Shaping a nanobody against NrdH-redoxin

A tryptophan sits just ahead of a pair of cysteines in NrdH-redoxin, a small redox protein, here from a Chloroflexota bacterium. Its broad ring is the landmark of the site this nanobody faces.

The target sequence is: MNNSDIKFYTATWCGYCQSLKAFMDRNEINYSSFDIDENPDKIDDLYKYQNGGRTIPMLVYSDDDHQVNPKPNDVLKKIQSLN

The starting nanobody is: QVQLQESGGGLVQAGGSLRLSCAASGNISGIHIMGWYRQAPGKERELVASIASSGKTYYADSVKGRFTISRDNAKNTVYLQMNSLKPEDTAVYYCAAFEFRFLSGPSRAAKITVYWGQGTQVTVSS

In silico complex, binder last:
Amino acid sequence: MNNSDIKFYTATWCGYCQSLKAFMDRNEINYSSFDIDENPDKIDDLYKYQNGGRTIPMLVYSDDDHQVNPKPNDVLKKIQSLN
Amino acid sequence: QVQLQESGGGLVQAGGSLRLSCAASGNISGIHIMGWYRQAPGKERELVASIASSGKTYYADSVKGRFTISRDNAKNTVYLQMNSLKPEDTAVYYCAAFEFRFLSGPSRAAKITVYWGQGTQVTVSS
Repeated sequence: MNNSDIKFYTATWCGYCQSLKAFMDRNEINYSSFDIDENPDKIDDLYKYQNGGRTIPMLVYSDDDHQVNPKPNDVLKKIQSLN
Repeated sequence: QVQLQESGGGLVQAGGSLRLSCAASGNISGIHIMGWYRQAPGKERELVASIASSGKTYYADSVKGRFTISRDNAKNTVYLQMNSLKPEDTAVYYCAAFEFRFLSGPSRAAKITVYWGQGTQVTVSS
């Protein structure tokens, strides 16, 4: 898998966020987590990337592209495109 | 809908203190974080402090040790105690409440909606 510096916007109470985390861990995808309860200032990042939306989970890739609530296959396709 | 009412702003000398209050009303069941942003002239609005329903707090580096956020759950009110005020703290302070909604269906993503107060001016003179 590509070792892109992926930023993962998440919260422990978000069920799909946890499912996406498990998928990424299982596939040895590296990421840095920003839990919005620990880092509420990161809610502003959601707003900026999403043009006013504030939905989690969100991934931000090394090329500054983002995905909101992505399917596992979309994550893999994006990582492959960065190679 | 959520309504936020701020109070406690004003003019104070450097080194002084102010206490801001923000009372939430309406359909507040989905509100899990409340706090304050501030916006100085010519600058972007920035998060100053927040408190989660769990009691967990956040402070911007610029206010740590000087500002304290607290919550009175019975009144659905948050307070920002602002001590050792500096002219750089001069701004309009906006109460914010963060509503968390879970999207239905298999995705179960979470959407965050922010409600804003009307703002209260804090002016710190040297």

Numbering runs sequentially along each chain, with no antibody scheme. Every structure and outcome here is computed rather than measured, each effect coming from a comparison of predicted interfaces.

At the start, the nanobody's CDR3 loop lies across that tryptophan, target W13, and reaches target I36, I43, R54 and I56. CDR2 and the framework meet the target's acidic stretch from E38 to D44. Each step makes one or more replacements in the current lead, the best nanobody so far.

Q: What does A110M do in CDR3?

A: It is predicted to bind more tightly, and becomes the current lead. The alanine rests against target W13 and I56, with a backbone hydrogen bond to I56. Methionine keeps all this and also reaches target C14, probably filling spare nonpolar space. Elsewhere, binder I33 picks up target P40, and binder S107 hydrogen-bonds to target N69.

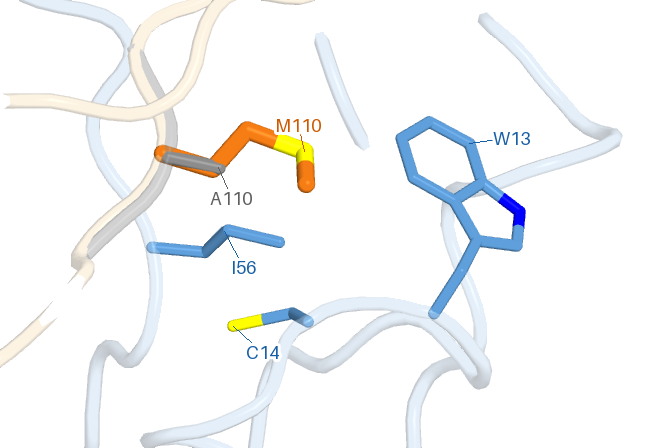
A110M beside target W13, C14 and I56, with the old side chain gray, the new one orange and target residues blue. Throughout, dashed lines are the polar contacts of just the one model drawn; the description keeps to bonds found in a majority of the models.

Q: How does F102Y, also in CDR3, fare?

A: Predicted binding is about the same, so F102 stays. Phenylalanine lies against target W13, whereas tyrosine hydrogen-bonds to the backbone of target G15 instead. The bond from binder Y37 to target D44 also goes. The new polar contact may simply offset these losses.

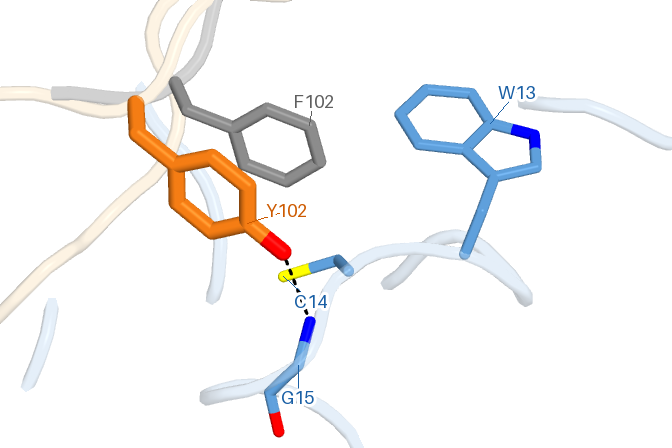
F102Y with target W13, C14 and G15.

Q: What happens with R108G in CDR3?

A: The complex is predicted to be about as stable as before, and the lead stands. Arginine only grazes target C14 and Y16. With glycine, binder residues 107 and 108 both form backbone hydrogen bonds to Y16, but the I33 and S107 contacts gained in the first step disappear. It looks like an even trade.

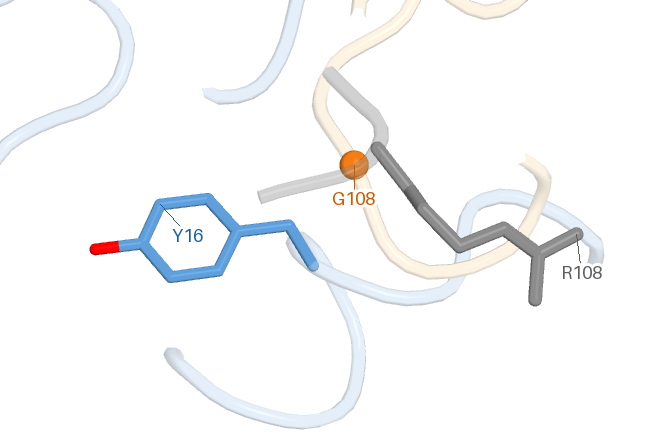
R108G next to target Y16.

Q: What about I33S in CDR1, with M110F and I112D in CDR3?

A: This set is predicted to destabilize the complex greatly, and is dropped. No reliable pose emerges, so only the old contacts can be read. Binder I33 touches target D37, E38 and P40, M110 sits by target W13, and I112 lies against target I36, I43 and R54. Putting a charge among those isoleucines could be costly, but no one replacement can be blamed.

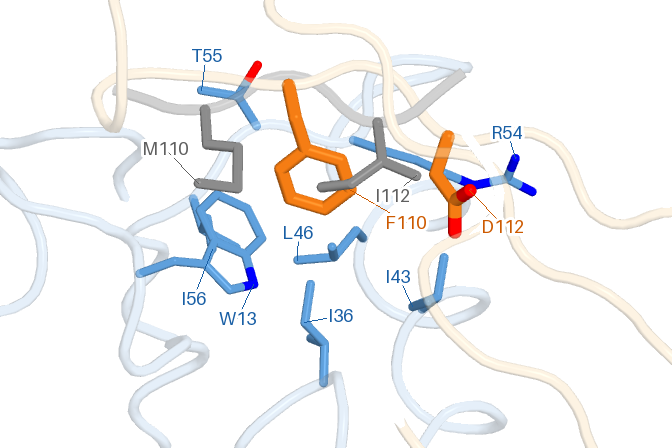
M110F and I112D amid target W13, I36, I43, L46, R54, T55 and I56.

Q: What comes of F98I in CDR3?

A: Predicted binding hardly moves, and the lead is unchanged. Phenylalanine covers target P40 and I43, while isoleucine keeps only I43. Binder I33 also leaves P40, and binder Y37 loses its bond to target D44. An aromatic ring seems dispensable here.

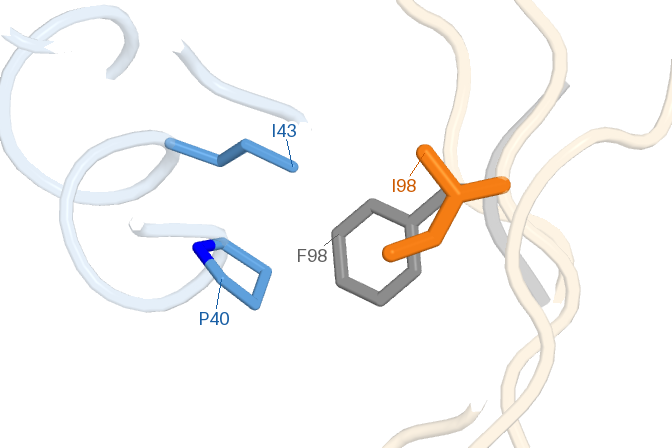
F98I near target P40 and I43.

Q: How do F98V, K111Y and I112T do together in CDR3?

A: The variant is predicted to bind far more weakly and is set aside. Its pose is too uncertain to interpret. In the lead, K111 only brushes target R54 and T55, while F98 and I112 both meet target I43. Shrinking those two may strip away nonpolar cover, though the three effects cannot be separated.

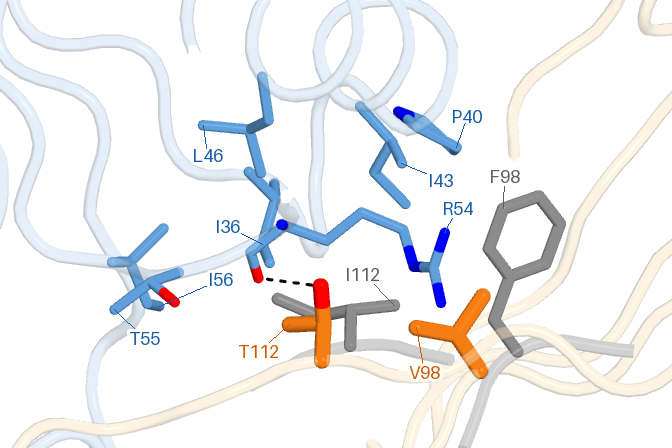
I112T and F98V with target I36, P40, I43, L46, R54, T55 and I56.

Q: And I112L on its own?

A: It is predicted to destabilize the complex sharply, so I112 stays. Isoleucine fits against target I36, I43 and R54 and pairs its backbone with that of R54. Leucine gives no dependable pose. The two are equally large and similarly greasy, so shape is the likely issue: isoleucine branches next to the backbone, which suits an extended strand.

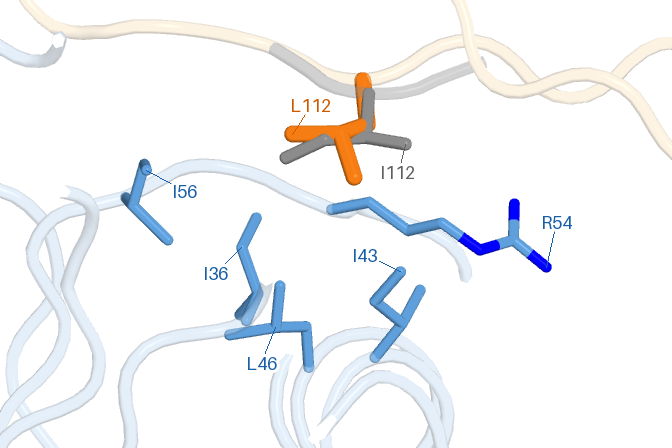
I112L among target I36, I43, L46, R54 and I56.

Q: What follows from A52N in CDR2, with F98M and F100I in CDR3?

A: Tighter binding is predicted, and all three enter the lead. Binder residue 52 trades contact with target E38 for a hydrogen bond to target D37, which binder H32 now bonds to as well. M98 keeps target I43 but not P40, and I100 keeps target W13 but not I36. Binder I33 and Y37 lose their P40 contact and D44 bond. Better pairing with the D37 carboxylate may outweigh the lost packing.

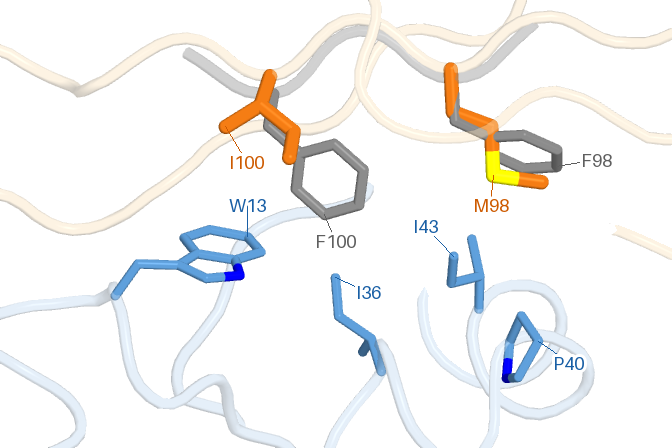
F100I and F98M with target W13, I36, P40 and I43.

Q: Where does M110V take the design?

A: Valine is predicted to stabilize the complex and is carried forward. Like methionine, it touches target W13, C14 and I56 and keeps the backbone bond to I56. Binder F102 regains W13, while I112 slips off target I43. The contacts do not clearly explain the gain, but a compact, branched side chain may fill the space with less flexibility to lose.

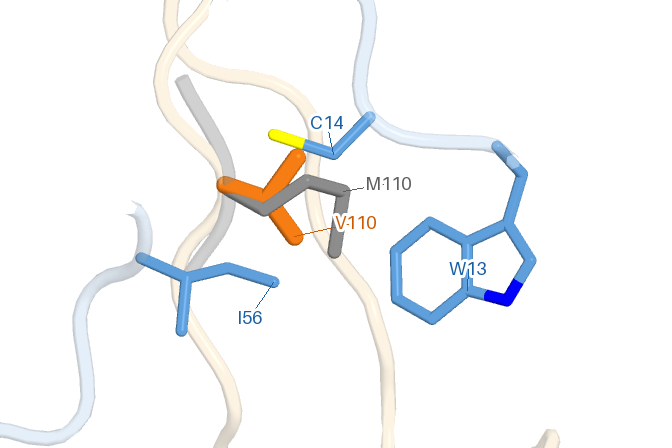
M110V against target W13, C14 and I56.

Q: What do S50G in CDR2, and L103F and R108Y in CDR3, bring?

A: Much weaker binding is predicted, and none is kept. Residue 50 loses a faint touch on target P40, residue 103 has no lasting contact either way, and Y108 settles against target Y16, which arginine only skims. Binder H32, I33 and I112 gain contacts, while K56 loses target D37 and I112 stops packing against target R54. These mixed shifts do not account for so large a drop.

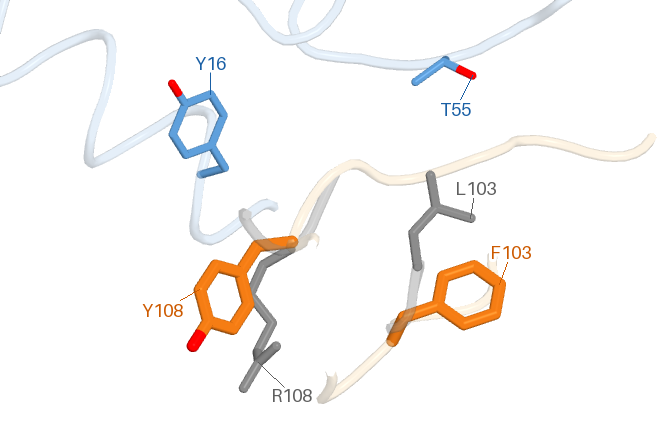
R108Y and L103F with target Y16 and T55.

Q: What if I100F restores the original residue?

A: The nanobody is predicted to bind more weakly, so I100 remains. The ring adds target I36 to the W13 contact, and binder Y37 and I112 gain contacts too. However, binder H32 stops packing against target W13 and D37, and binder K56 leaves D37. A rigid ring here may unsettle its neighbors, which suggests that F100I contributes to the earlier gain.

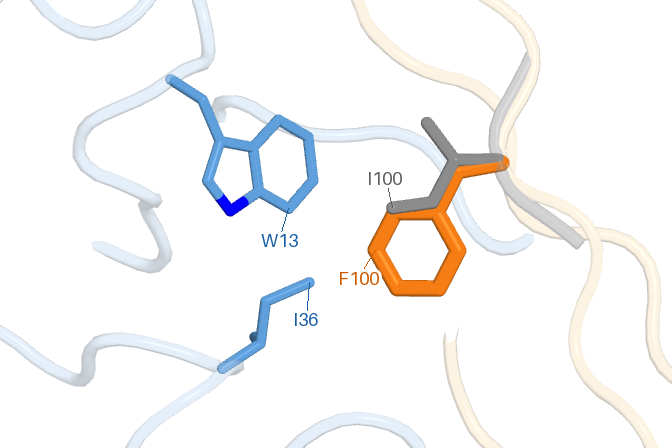
I100F beside target W13 and I36.

Q: How about I100W, I112D and V114E in CDR3?

A: A large destabilization is predicted, and the lead stands. No trustworthy pose is found. The set puts a bulky ring where I100 meets target W13, and acids where I112 and V114 lie along target R54. Any attraction to that arginine appears insufficient, though the individual effects are unknown.

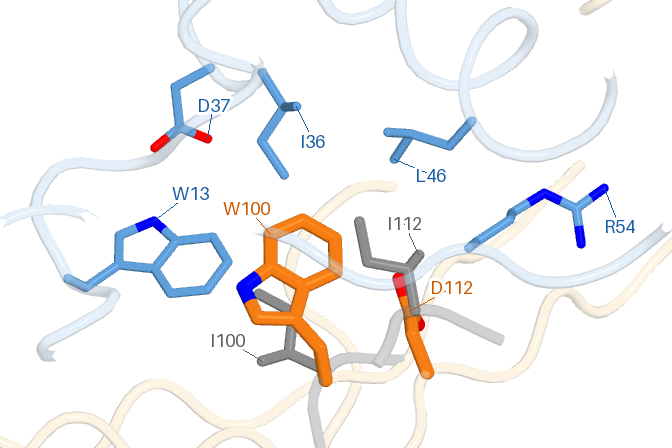
I112D and I100W, laid onto the earlier design's pose, with target W13, I36, D37, L46 and R54.

Q: What is the effect of N52M in CDR2, with S107D and V114L in CDR3?

A: Predicted binding is far weaker, so all three are discarded. M52 touches target D37 but cannot hydrogen-bond as asparagine does. D107 loses serine's bond to target N69 and only grazes N69 and Y16. L114 still rests on target R54, while binder K56 stops packing against D37 and E38. The two lost hydrogen bonds are plausible causes.

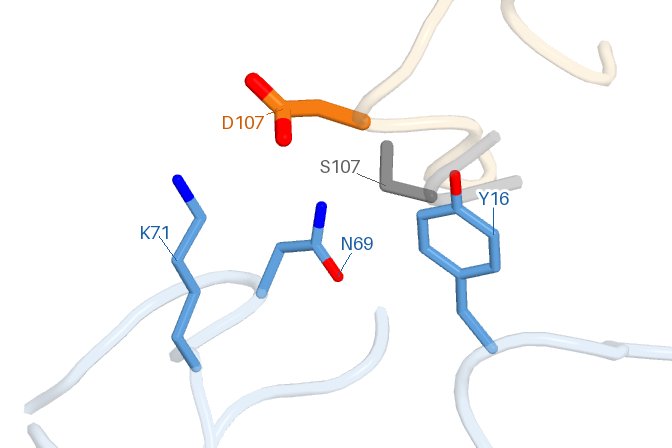
S107D near target Y16, N69 and K71.

Q: What happens when H32L in CDR1, K56W in CDR2 and V110N in CDR3 are combined?

A: They are predicted to destabilize the complex severely and are not kept. The pose is unreliable, but each removes useful chemistry: H32's hydrogen bond to target D37, K56's salt bridge to target E38, and V110's nonpolar fit by target W13, C14 and I56. Any or all could matter.

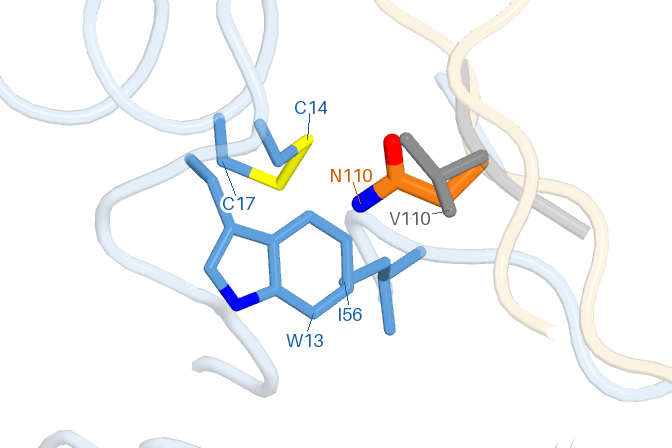
V110N, laid onto the earlier design's pose, with target W13, C14, C17 and I56.

Q: What do I100M, R108G and A109G do in CDR3?

A: This variant is predicted to bind more tightly and becomes the lead. M100 keeps target W13 and adds I36. G108 and G109 touch the target only lightly, and alanine's packing on target N69 is gone. Nearby, binder F102 and the L103 backbone engage target Y16, and S107 makes a backbone hydrogen bond with N69. The glycines may let the loop settle closer, though R108G alone is neutral in an earlier lead and the credit cannot be divided.

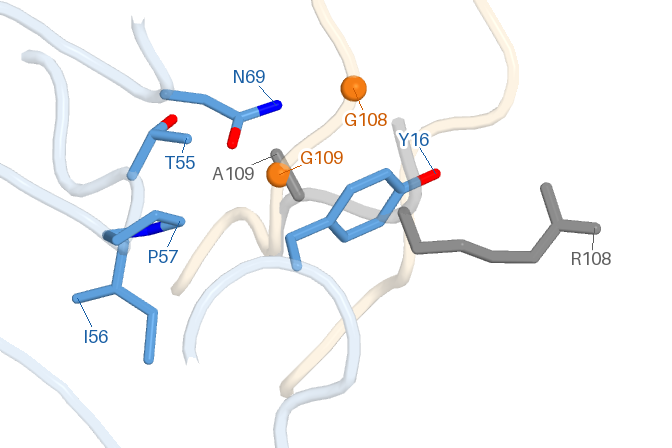
A109G and R108G with target Y16, T55, I56, P57 and N69.

Q: How does Y58D in CDR2 fare with L103M and V114E in CDR3?

A: The complex is predicted to be much less stable, and the lead is retained. D58 gives up tyrosine's packing on target P40 and D41, while M103 preserves the backbone bond to target Y16. E114 forms a salt bridge with target R54 but sits close to the like charge of target D44. Binder H32 loses its D37 bond, although I33, N52 and I112 add packing. New acids probably suit this acidic surface poorly.

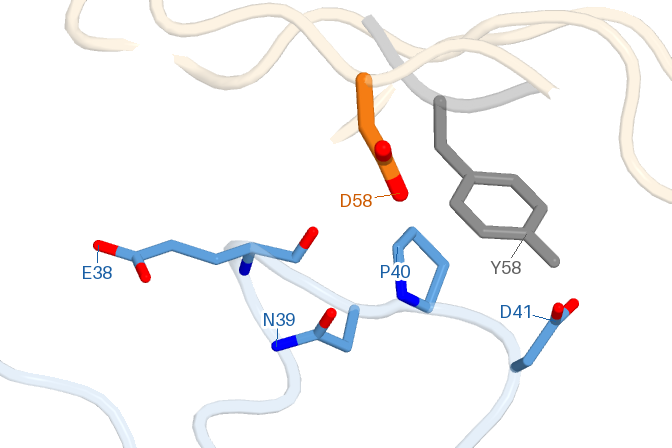
Y58D facing target E38, N39, P40 and D41.

The best design overall carries A52N, F98M, F100M, R108G, A109G and A110V. It is predicted to bind far more tightly than the start, with a confidently modelled interface.

Its sequence is: QVQLQESGGGLVQAGGSLRLSCAASGNISGIHIMGWYRQAPGKERELVASINSSGKTYYADSVKGRFTISRDNAKNTVYLQMNSLKPEDTAVYYCAAMEMRFLSGPSGGVKITVYWGQGTQVTVSS

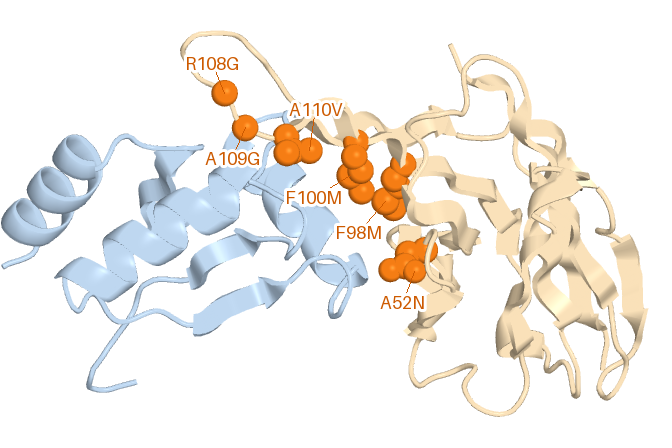
The whole final complex, with the target pale blue, the binder pale orange and side chains that differ from the start as orange spheres.

Against this target, the predictions favor nonpolar side chains of moderate size around W13: valine at binder 110 and methionine or isoleucine at 100, with F102 alongside. Binder 110 and 112 pair their backbones with target I56 and R54, and 112 is best left as isoleucine, since even leucine is poorly tolerated. Binder 98 accepts several nonpolar residues against target I43, and glycines at 108 and 109 accompany backbone bonds to target Y16 and N69.

At the target's acidic D37 and E38, the favored designs offer hydrogen-bond donors and a positive charge through H32, N52 and K56, while binder L47 and Y58 cover target P40 and D41. The predictions argue against a bulky ring at 100 and, less firmly because they come only in combinations, against polar residues at 110 and acids at 58, 107, 112 or 114.